# Reshaping a nanobody against a fungal cyanovirin-N domain

The surface covered by this nanobody (VHH) combined a short helix, parts of nearby strands and the loops between them, with charged, polar and aromatic side chains lying close together. It belonged to a cyanovirin-N domain-containing protein from Mortierella sp. NVP85. All structures and binding outcomes described here were computed, and none was measured in an experiment.

Target sequence: MSFQLSSTDIHLVDGHILTASCEGGGGWHHATLDLNDFLGNKDGVFDVHSANFSHTAESVSIIVSQDKVTLVASLRKWDGSLNPTQHLDLSKYIVNDSGALRSVVYASPTGSAAALLGRVLRVHDPPSA

Starting nanobody: QVQLVESGGGLVQAEGSLRLSCLVSGDISINGYLGWYRQAPGKQREFVARIDSDGYTEYADSVRGRFTISKDNSKKTLYLQMGSLQPEDTAVYYCRLIGRGTYWGQGTQVTVSS

The predicted pose of the binder on its target:
């Protein structure tokens, strides 16, 4: 859940690649996660379970605190105007999995598992992450 | 530097079809928002269709079911397939790209005769 508590040197590369040194397996590992793989921009607002947010974003940065890691950007709206100072708490969606950064990943929403995955995080079994 | 060039407009009979193309050139990705707008004489420019950065499409109610927006990333080209054309579809059609900047094409005329 709070990957920042087990990670150092947390920063963005090229405005969309989350990069850190993550604790795992008795050591520290260089880890990356491309936020464009699961974050999008819907009319000037961050949208998880989407893609390619950085292609319509400006002034992208992160703010790291002990409580959360916040992605900050100005996001283009469908009318072309910028919606400034949008925030997303990345600590809700990213875990340190034994030295690797991973997005919270839903199992395929088929059968009975779909009812459990419709919440904020879209994980099949969030406590085990 | 960035240019959007529409083509494929022209004169067509009612119930006919046309395919518009918009070639994007310059140092820009087409993974932003791409769309088509139109402006009939004496009217304001109106939304026709959009494809979002993740591939979702949206259409104005007046064209839903008759028009299809698509893109080809390898050719950096946006398309609008227009079917069941009516005289009310007569307009100048503009493509638009919204990325880290916003861009318009110069427009292509579509005229639907009865």
């Amino acid at each position: 859940m709070s990957f920042q508590l087990s990670s150092t040197d947390i920063h963005l590369v090229d405005g969309h690649i989350l990069t850190a040194s993550c604790e795992g397996g008795g050591g520290w590992h260089h880890a990356t996660l491309d936020l464009n793989d699961f974050l999008g921009n819907k009319d000037g607002v961050f949208d998880v379970h989407s893609a390619n947010f950085s292609h319509t974003a400006e002034s992208v940065s992160i703010i790291v605190s002990q409580d959360k890691v916040t992605l900050v950007a100005s996001l283009r709206k469908w009318d072309g105007s910028l919606n400034p100072t949008q925030h997303l708490d990345l600590s809700k969606y990213i875990v340190n999995d034994s030295g690797a950064l991973r997005s919270v990943v839903y199992a395929s929403p088929t059968g009975s598992a779909a009812a459990l995955l419709g919440r904020v995080l879209r994980v099949h079994d969030p406590p085990s992450a | 530097q960035v240019q959007l060039v529409e083509s494929g407009g022209g004169l067509v009979q009612a119930e006919g079809s046309l395919r518009l193309s918009c070639l994007v050139s310059g140092d820009i990705s087409i993974n932003g928002y791409l769309g088509w707008y139109r402006q009939a004489p004496g009217k304001q420019r109106e939304f026709v269709a959009r494809i979002d950065s993740d591939g979702y499409t949206e259409y104005a109610d007046s064209v839903r079911g008759r028009f299809t927006i698509s893109k080809d990333n390898s050719k950096k080209t946006l398309y609008l397939q227009m079917g069941s054309l009516q005289p009310e579809d007569t307009a100048v059609y503009y493509c638009r790209l919204i990325g880290r900047g916003t861009y318009w094409g110069q427009g292509t005329q579509v005229t639907v005769s009865s």

Residues are numbered sequentially along each chain, not by an antibody scheme. Each round made one substitution in the working design, the best binder so far, and was judged against it.

## 1. R100W in CDR3

The binder's R100 was replaced with tryptophan. The arginine had hydrogen-bonded to the backbone of target S54, while its own backbone bonded to target H55 and R76. Predicted binding fell sharply after R100W.

The variant could not be placed on the target with confidence. A rigid, bulky indole may have been hard to accommodate where the loop's backbone approached the helix. R100 stayed.

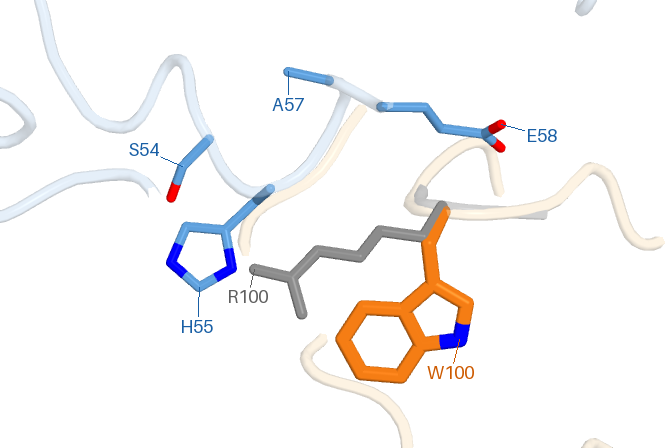
R100W laid onto the earlier design's pose near target S54, H55, A57 and E58, with the old side chain gray, the new one orange and target residues blue. Only one of the repeated predictions is pictured each time, with dashes for its possible hydrogen bonds; a bond that most other predictions lack is treated as absent in the text.

## 2. D54L in CDR2

The binder's D54 formed a salt bridge with target K42, hydrogen-bonded to target S50 and rested against A51, though it also lay near the like charge of target D47. Changing it to leucine yielded a far looser binder in the prediction.

No reliable binding mode emerged. Leucine can neither pair with a lysine's charge nor bond to a serine hydroxyl, and those losses probably outweighed any relief from repulsion. D54 was retained.

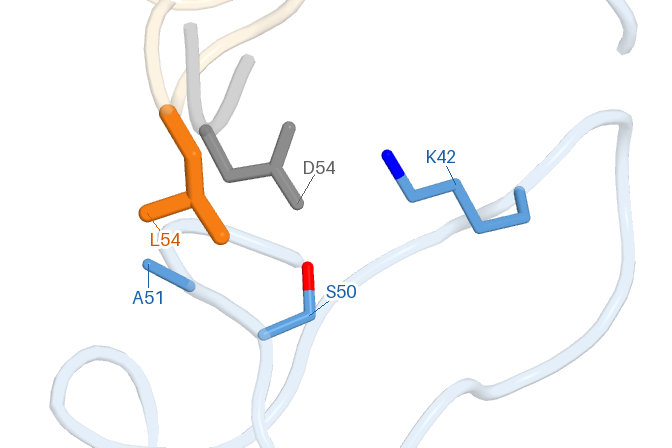
D54L overlaid on the earlier design's pose, beside target K42, S50 and A51.

## 3. Y33F in CDR1

Y33F removed the hydroxyl from a binder tyrosine that hydrogen-bonded to the side chain of target N41 and the backbones of N41 and D43. Its ring lay against target N41, T56, K77 and W78. The substitution pushed predicted binding upward.

Phenylalanine gave up the hydrogen bonds but kept the packing, and binder R96 gained a bond to the backbone of target W78. The ring therefore seemed to be what mattered; a partly buried hydroxyl does not always repay the cost of leaving water. Y33F entered the working design.

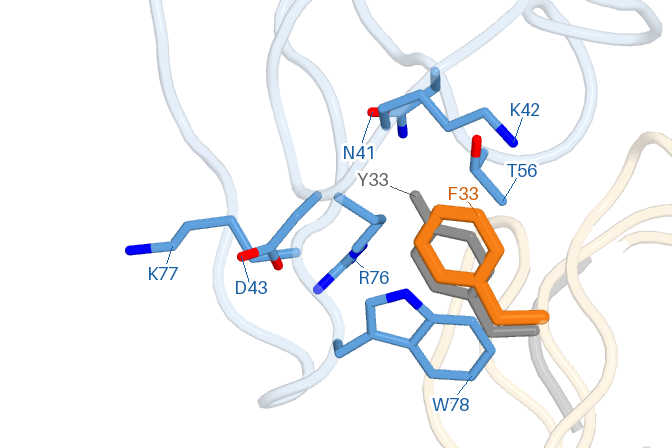
Y33F among target N41, K42, D43, T56, R76, K77 and W78.

## 4. G32H in CDR1

The binder's G32, which only grazed H55 and T56 on the target helix, became histidine. With G32H in place, the binder was predicted to underperform the working design by a wide margin.

Its position on the target became uncertain. Glycine has no side chain, so its sparse contacts need not have meant spare room, and an imidazole ring was plausibly too large. The substitution was dropped.

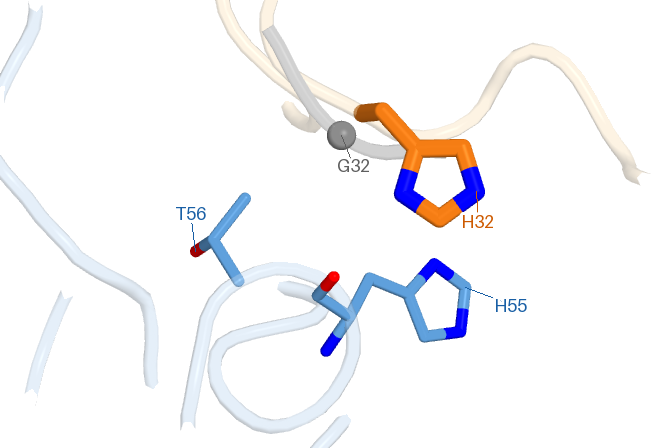
G32H next to target H55 and T56.

## 5. L34Y in CDR1

Tyrosine replaced the binder's L34, which had only marginal contact with target W78. This round flagged a possible large loss of predicted affinity.

There was no trustworthy complex to inspect, and so slight an original contact explained little. This position usually faces into the antibody fold, where a larger ring might have disturbed the support for CDR1. L34 remained.

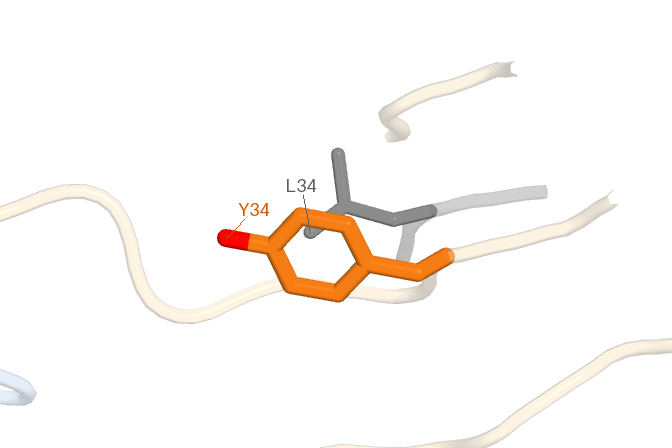
L34Y, with no target residue close enough to be drawn.

## 6. G32D in CDR1

The binder's G32, at the edge of target H55 and T56, was next changed to aspartate. Binding after G32D was predicted to be greatly reduced.

Again the nanobody found no well-defined placement. Aspartate is smaller than histidine, but it may still have crowded the helix, and a charge is costly to bury without a partner. The working design kept its glycine.

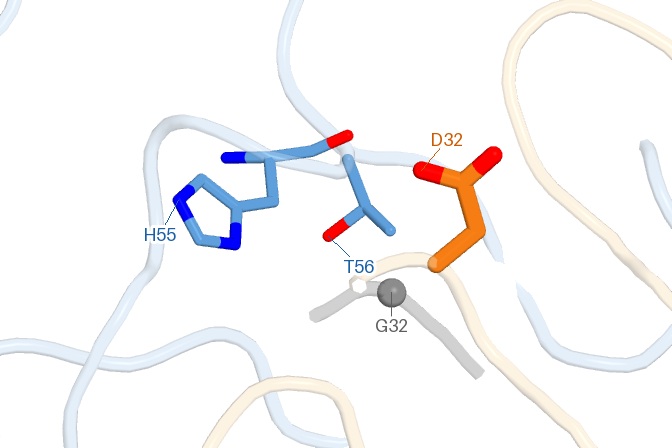
G32D beside target H55 and T56.

## 7. G99T in CDR3

The binder's G99 brushed target H55, T56 and R76. Threonine at this position yielded a looser binder in the model.

It made the same faint contacts, while binder T102 lost its packing against target G80. A β-branched residue permits fewer backbone shapes than glycine, so it may have shifted CDR3 without offering anything in return. G99 was kept.

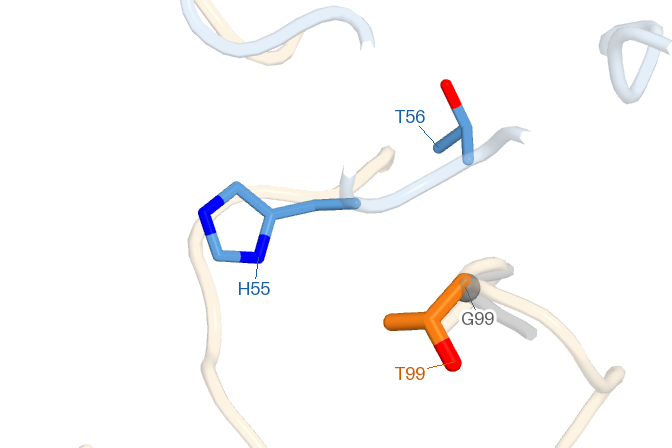
G99T near target H55 and T56.

## 8. G32A in CDR1

G32A added a single methyl group where the binder's glycine skimmed target H55 and T56. This moved computed binding upward.

Alanine itself still touched the helix only lightly, but its neighbours changed. Binder S29 now packed against target H55, N31 met target N52, and R100 recovered a backbone-to-backbone bond with H55, although R96 lost its bond to target W78. The methyl probably steadied CDR1 while fitting a space too tight for histidine or aspartate. G32A was carried forward alongside Y33F.

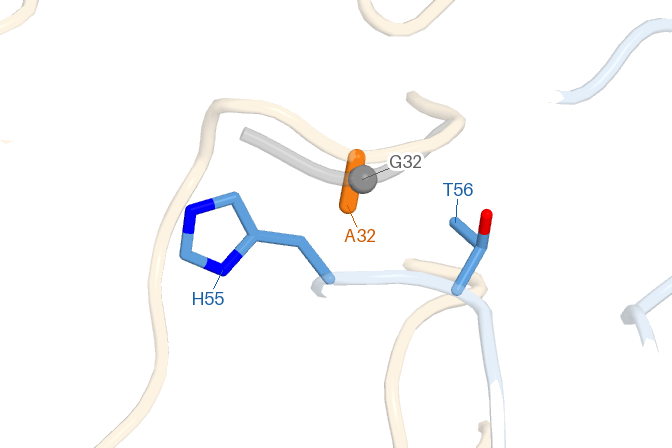
G32A alongside target H55 and T56.

## 9. F33V in CDR1

The binder's F33, nestled against target N41, T56, K77 and W78, was exchanged for valine. With F33V, the binder was expected to fall far short of the working design.

The prediction did not settle on a credible complex. Valine is hydrophobic, but probably too short to span the residues that both tyrosine and phenylalanine had reached. F33 stayed.

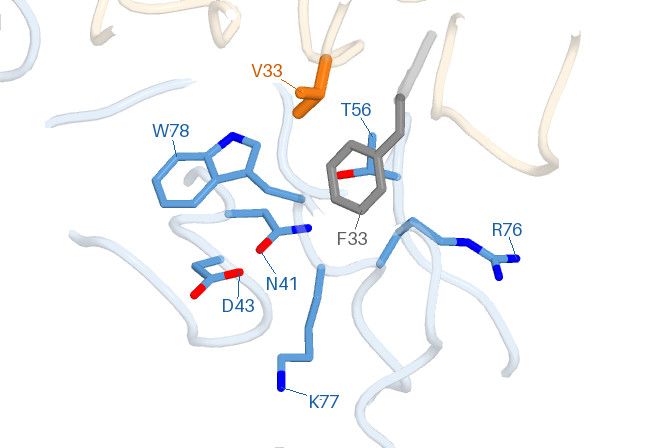
F33V surrounded by target N41, D43, T56, R76, K77 and W78.

## 10. D52F in CDR2

Phenylalanine replaced the binder's D52, which formed a salt bridge with target K42 and leaned on target W78. The prediction pointed to a large loss of affinity.

F52 still contacted W78 but could not pair with K42. Binder D54 also lost its bridge to that lysine and lay close to the negative target D47, while binder T102 lost contact with target R76. The ring apparently disrupted the whole charge arrangement around K42, and D52 was retained.

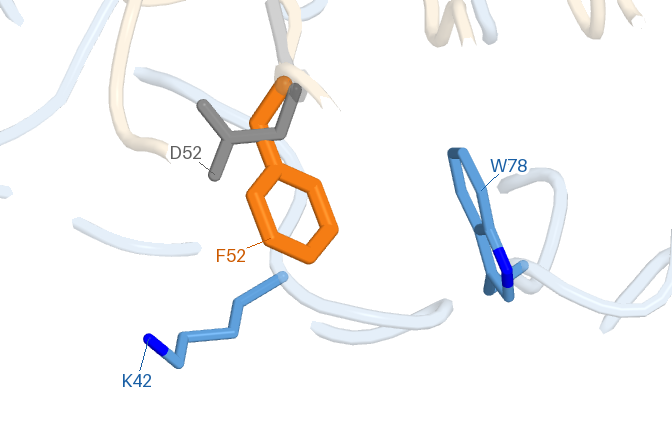
D52F with target K42 and W78.

## 11. Y56S in CDR2

The binder's Y56, in only glancing contact with target K42, was shortened to serine. Predicted binding improved after Y56S.

S56 hydrogen-bonded to K42, joining binder D52 and D54 around the lysine. Serine's hydroxyl sits close to the backbone and seemingly fell within reach of the amino group, whereas tyrosine held its hydroxyl too far out. Y56S joined Y33F and G32A in the working design.

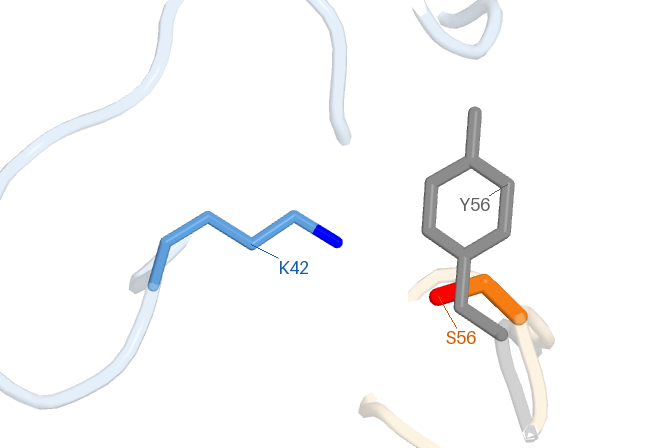
Y56S beside target K42.

## 12. S56F in CDR2

The binder's S56, hydrogen-bonded to target K42, was then changed to phenylalanine. The result was a weaker predicted binder.

The bond disappeared, and the ring merely grazed K42, as tyrosine had. Together, the three residues suggested that this position benefited from a short polar group and had little use for an aromatic ring. S56 was kept.

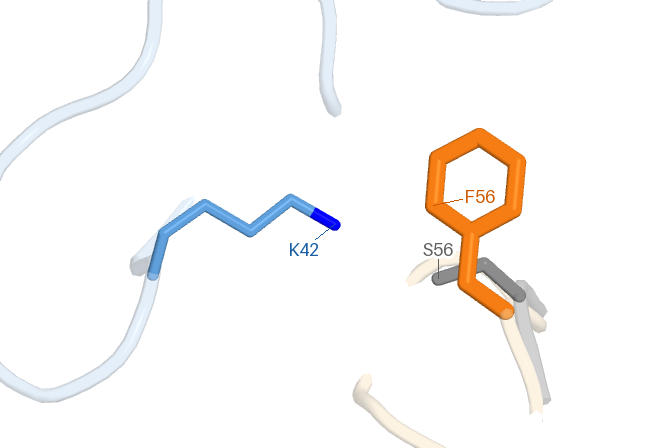
S56F next to target K42.

## 13. T102D in CDR3

Aspartate replaced the binder's T102, which sat against target G80. This left predicted binding essentially where it had been.

D102 made only light contact with target D79 and G80, and binder R100 lost its backbone bonds to target H55 and R76. The contacts did not explain why these losses cost so little. With no clear gain, T102 remained.

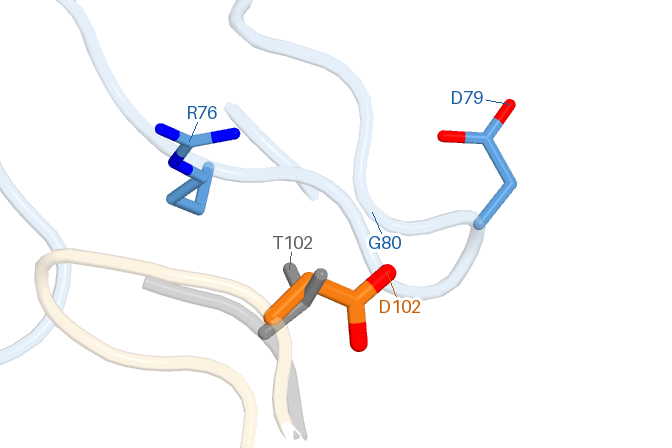
T102D near target R76, D79 and G80.

## 14. A32L in CDR1

The binder's A32, lightly touching target H55 and T56, was enlarged to leucine. With A32L in place, the binder trailed the working design by a long way in the prediction.

Leucine gained no real packing. Binder N31 acquired a backbone bond to target H55, but S29 lost its contact with that histidine and R100 lost its backbone bond to it. Since aromatic, acidic and now aliphatic replacements larger than alanine had all fared poorly, size was the likeliest common cause. A32 stayed.

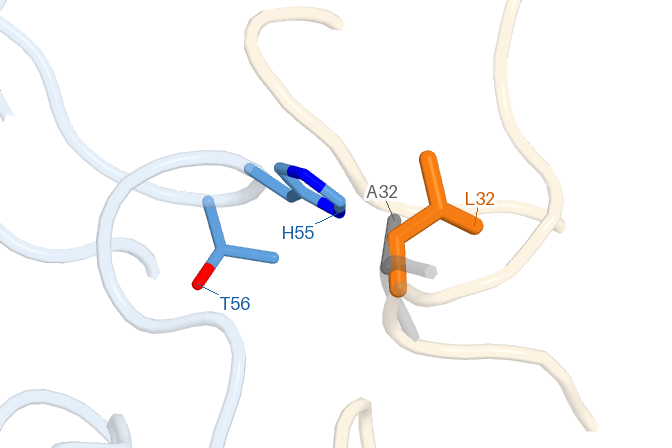
A32L by target H55 and T56.

## 15. L34M in CDR1

The binder's L34, on the fringe of target W78, became methionine. No appreciable change in affinity was predicted.

M34 was just as peripheral to W78. Methionine is flexible and close to leucine in volume, so it could presumably fit where tyrosine could not. The working design kept L34.

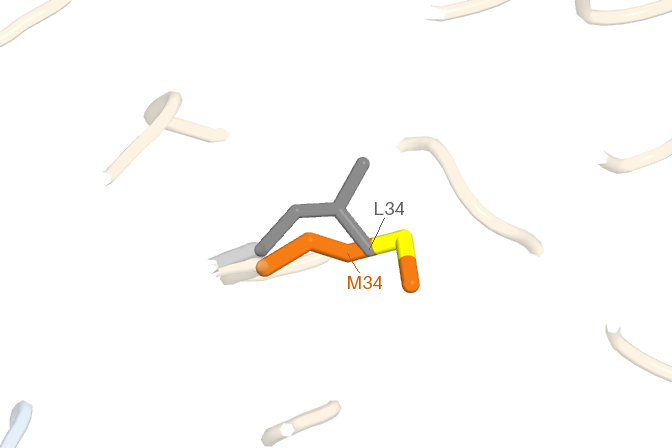
L34M, with no target residue near enough to appear.

## 16. R100L in CDR3

At this stage the binder's R100 used its backbone to hydrogen-bond with target H55 and R76. Binding after the change to leucine was predicted to be about the same.

L100 kept the bond to H55 and lost the one to R76. The positive charge thus appeared dispensable, and the earlier tryptophan result more likely reflected bulk or shape, although it came from a different working design. R100 was left in place.

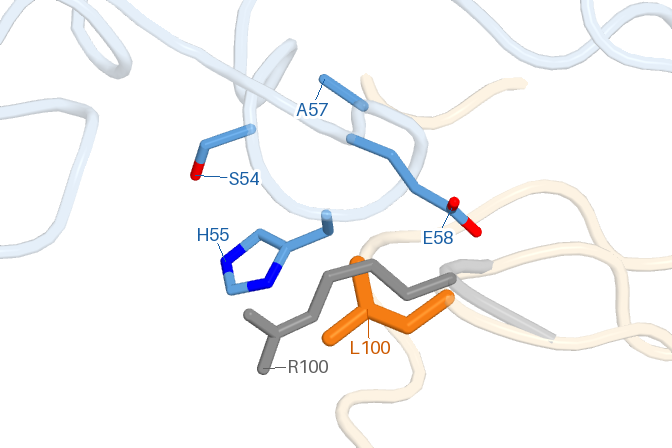
R100L near target S54, H55, A57 and E58.

## 17. R50L in CDR2

The binder's R50 lay against target W78. Replacing it with leucine gave a binder modelled as looser than the working design.

L50 still contacted W78, and the binder's E58 now did too, but binder I98 lost its hold on that ring. Arginine's long chain and flat, charged tip can suit a tryptophan well, and the shorter leucine may have rearranged the packing around it. R50 was retained.

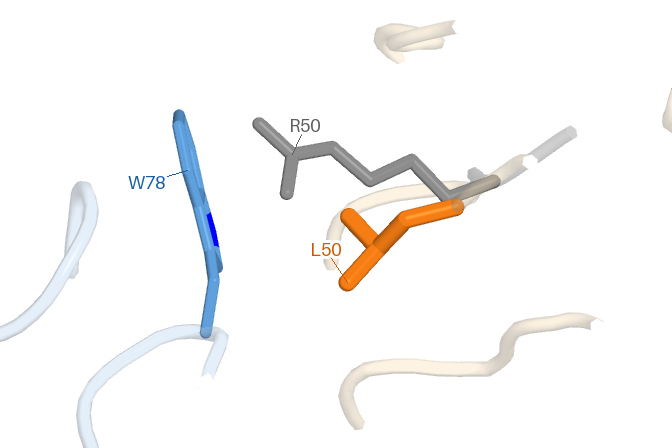
R50L beside target W78.

## The resulting design

The best design overall carried G32A, Y33F and Y56S. It was predicted to bind far better than the starting nanobody, with a confidently modelled interface.

Final nanobody: QVQLVESGGGLVQAEGSLRLSCLVSGDISINAFLGWYRQAPGKQREFVARIDSDGSTEYADSVRGRFTISKDNSKKTLYLQMGSLQPEDTAVYYCRLIGRGTYWGQGTQVTVSS

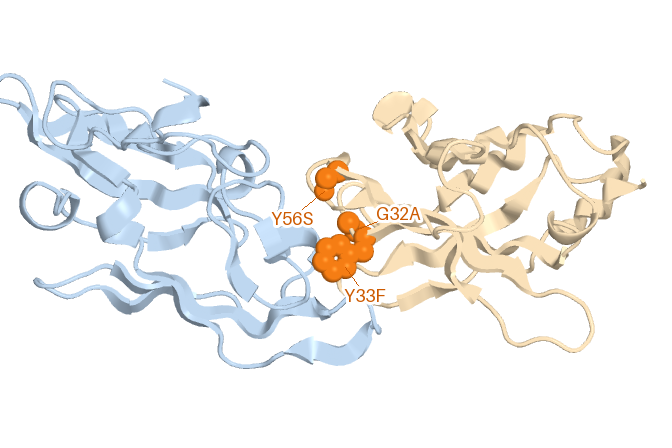
The whole final complex, with the target pale blue, the binder pale orange and the side chains that differ from the start as orange spheres.

## What this target wants from a binder

Around target W78, the predictions favored close packing by binder F33, R50, D52 and I98. Position 33 did best with a plain aromatic ring, which also reached target N41, T56, R76 and K77. Tyrosine was less suitable there and valine much less so, while arginine was preferred to leucine at 50.

Around target K42, they favored short polar side chains: aspartates at binder positions 52 and 54 for salt bridges, and serine at 56 for a hydrogen bond. Each hydrophobic replacement tried in this cluster lowered predicted binding.

Along the helix bearing target H55 and T56, they favored small residues, with alanine at binder position 32 and glycine over threonine at 99. Position 100 worked mainly through its backbone and accepted leucine, just as 34 accepted methionine and 102 accepted aspartate, all without gain. The predictions argued against anything larger than alanine at 32, and against bulky rings at 34 and 100.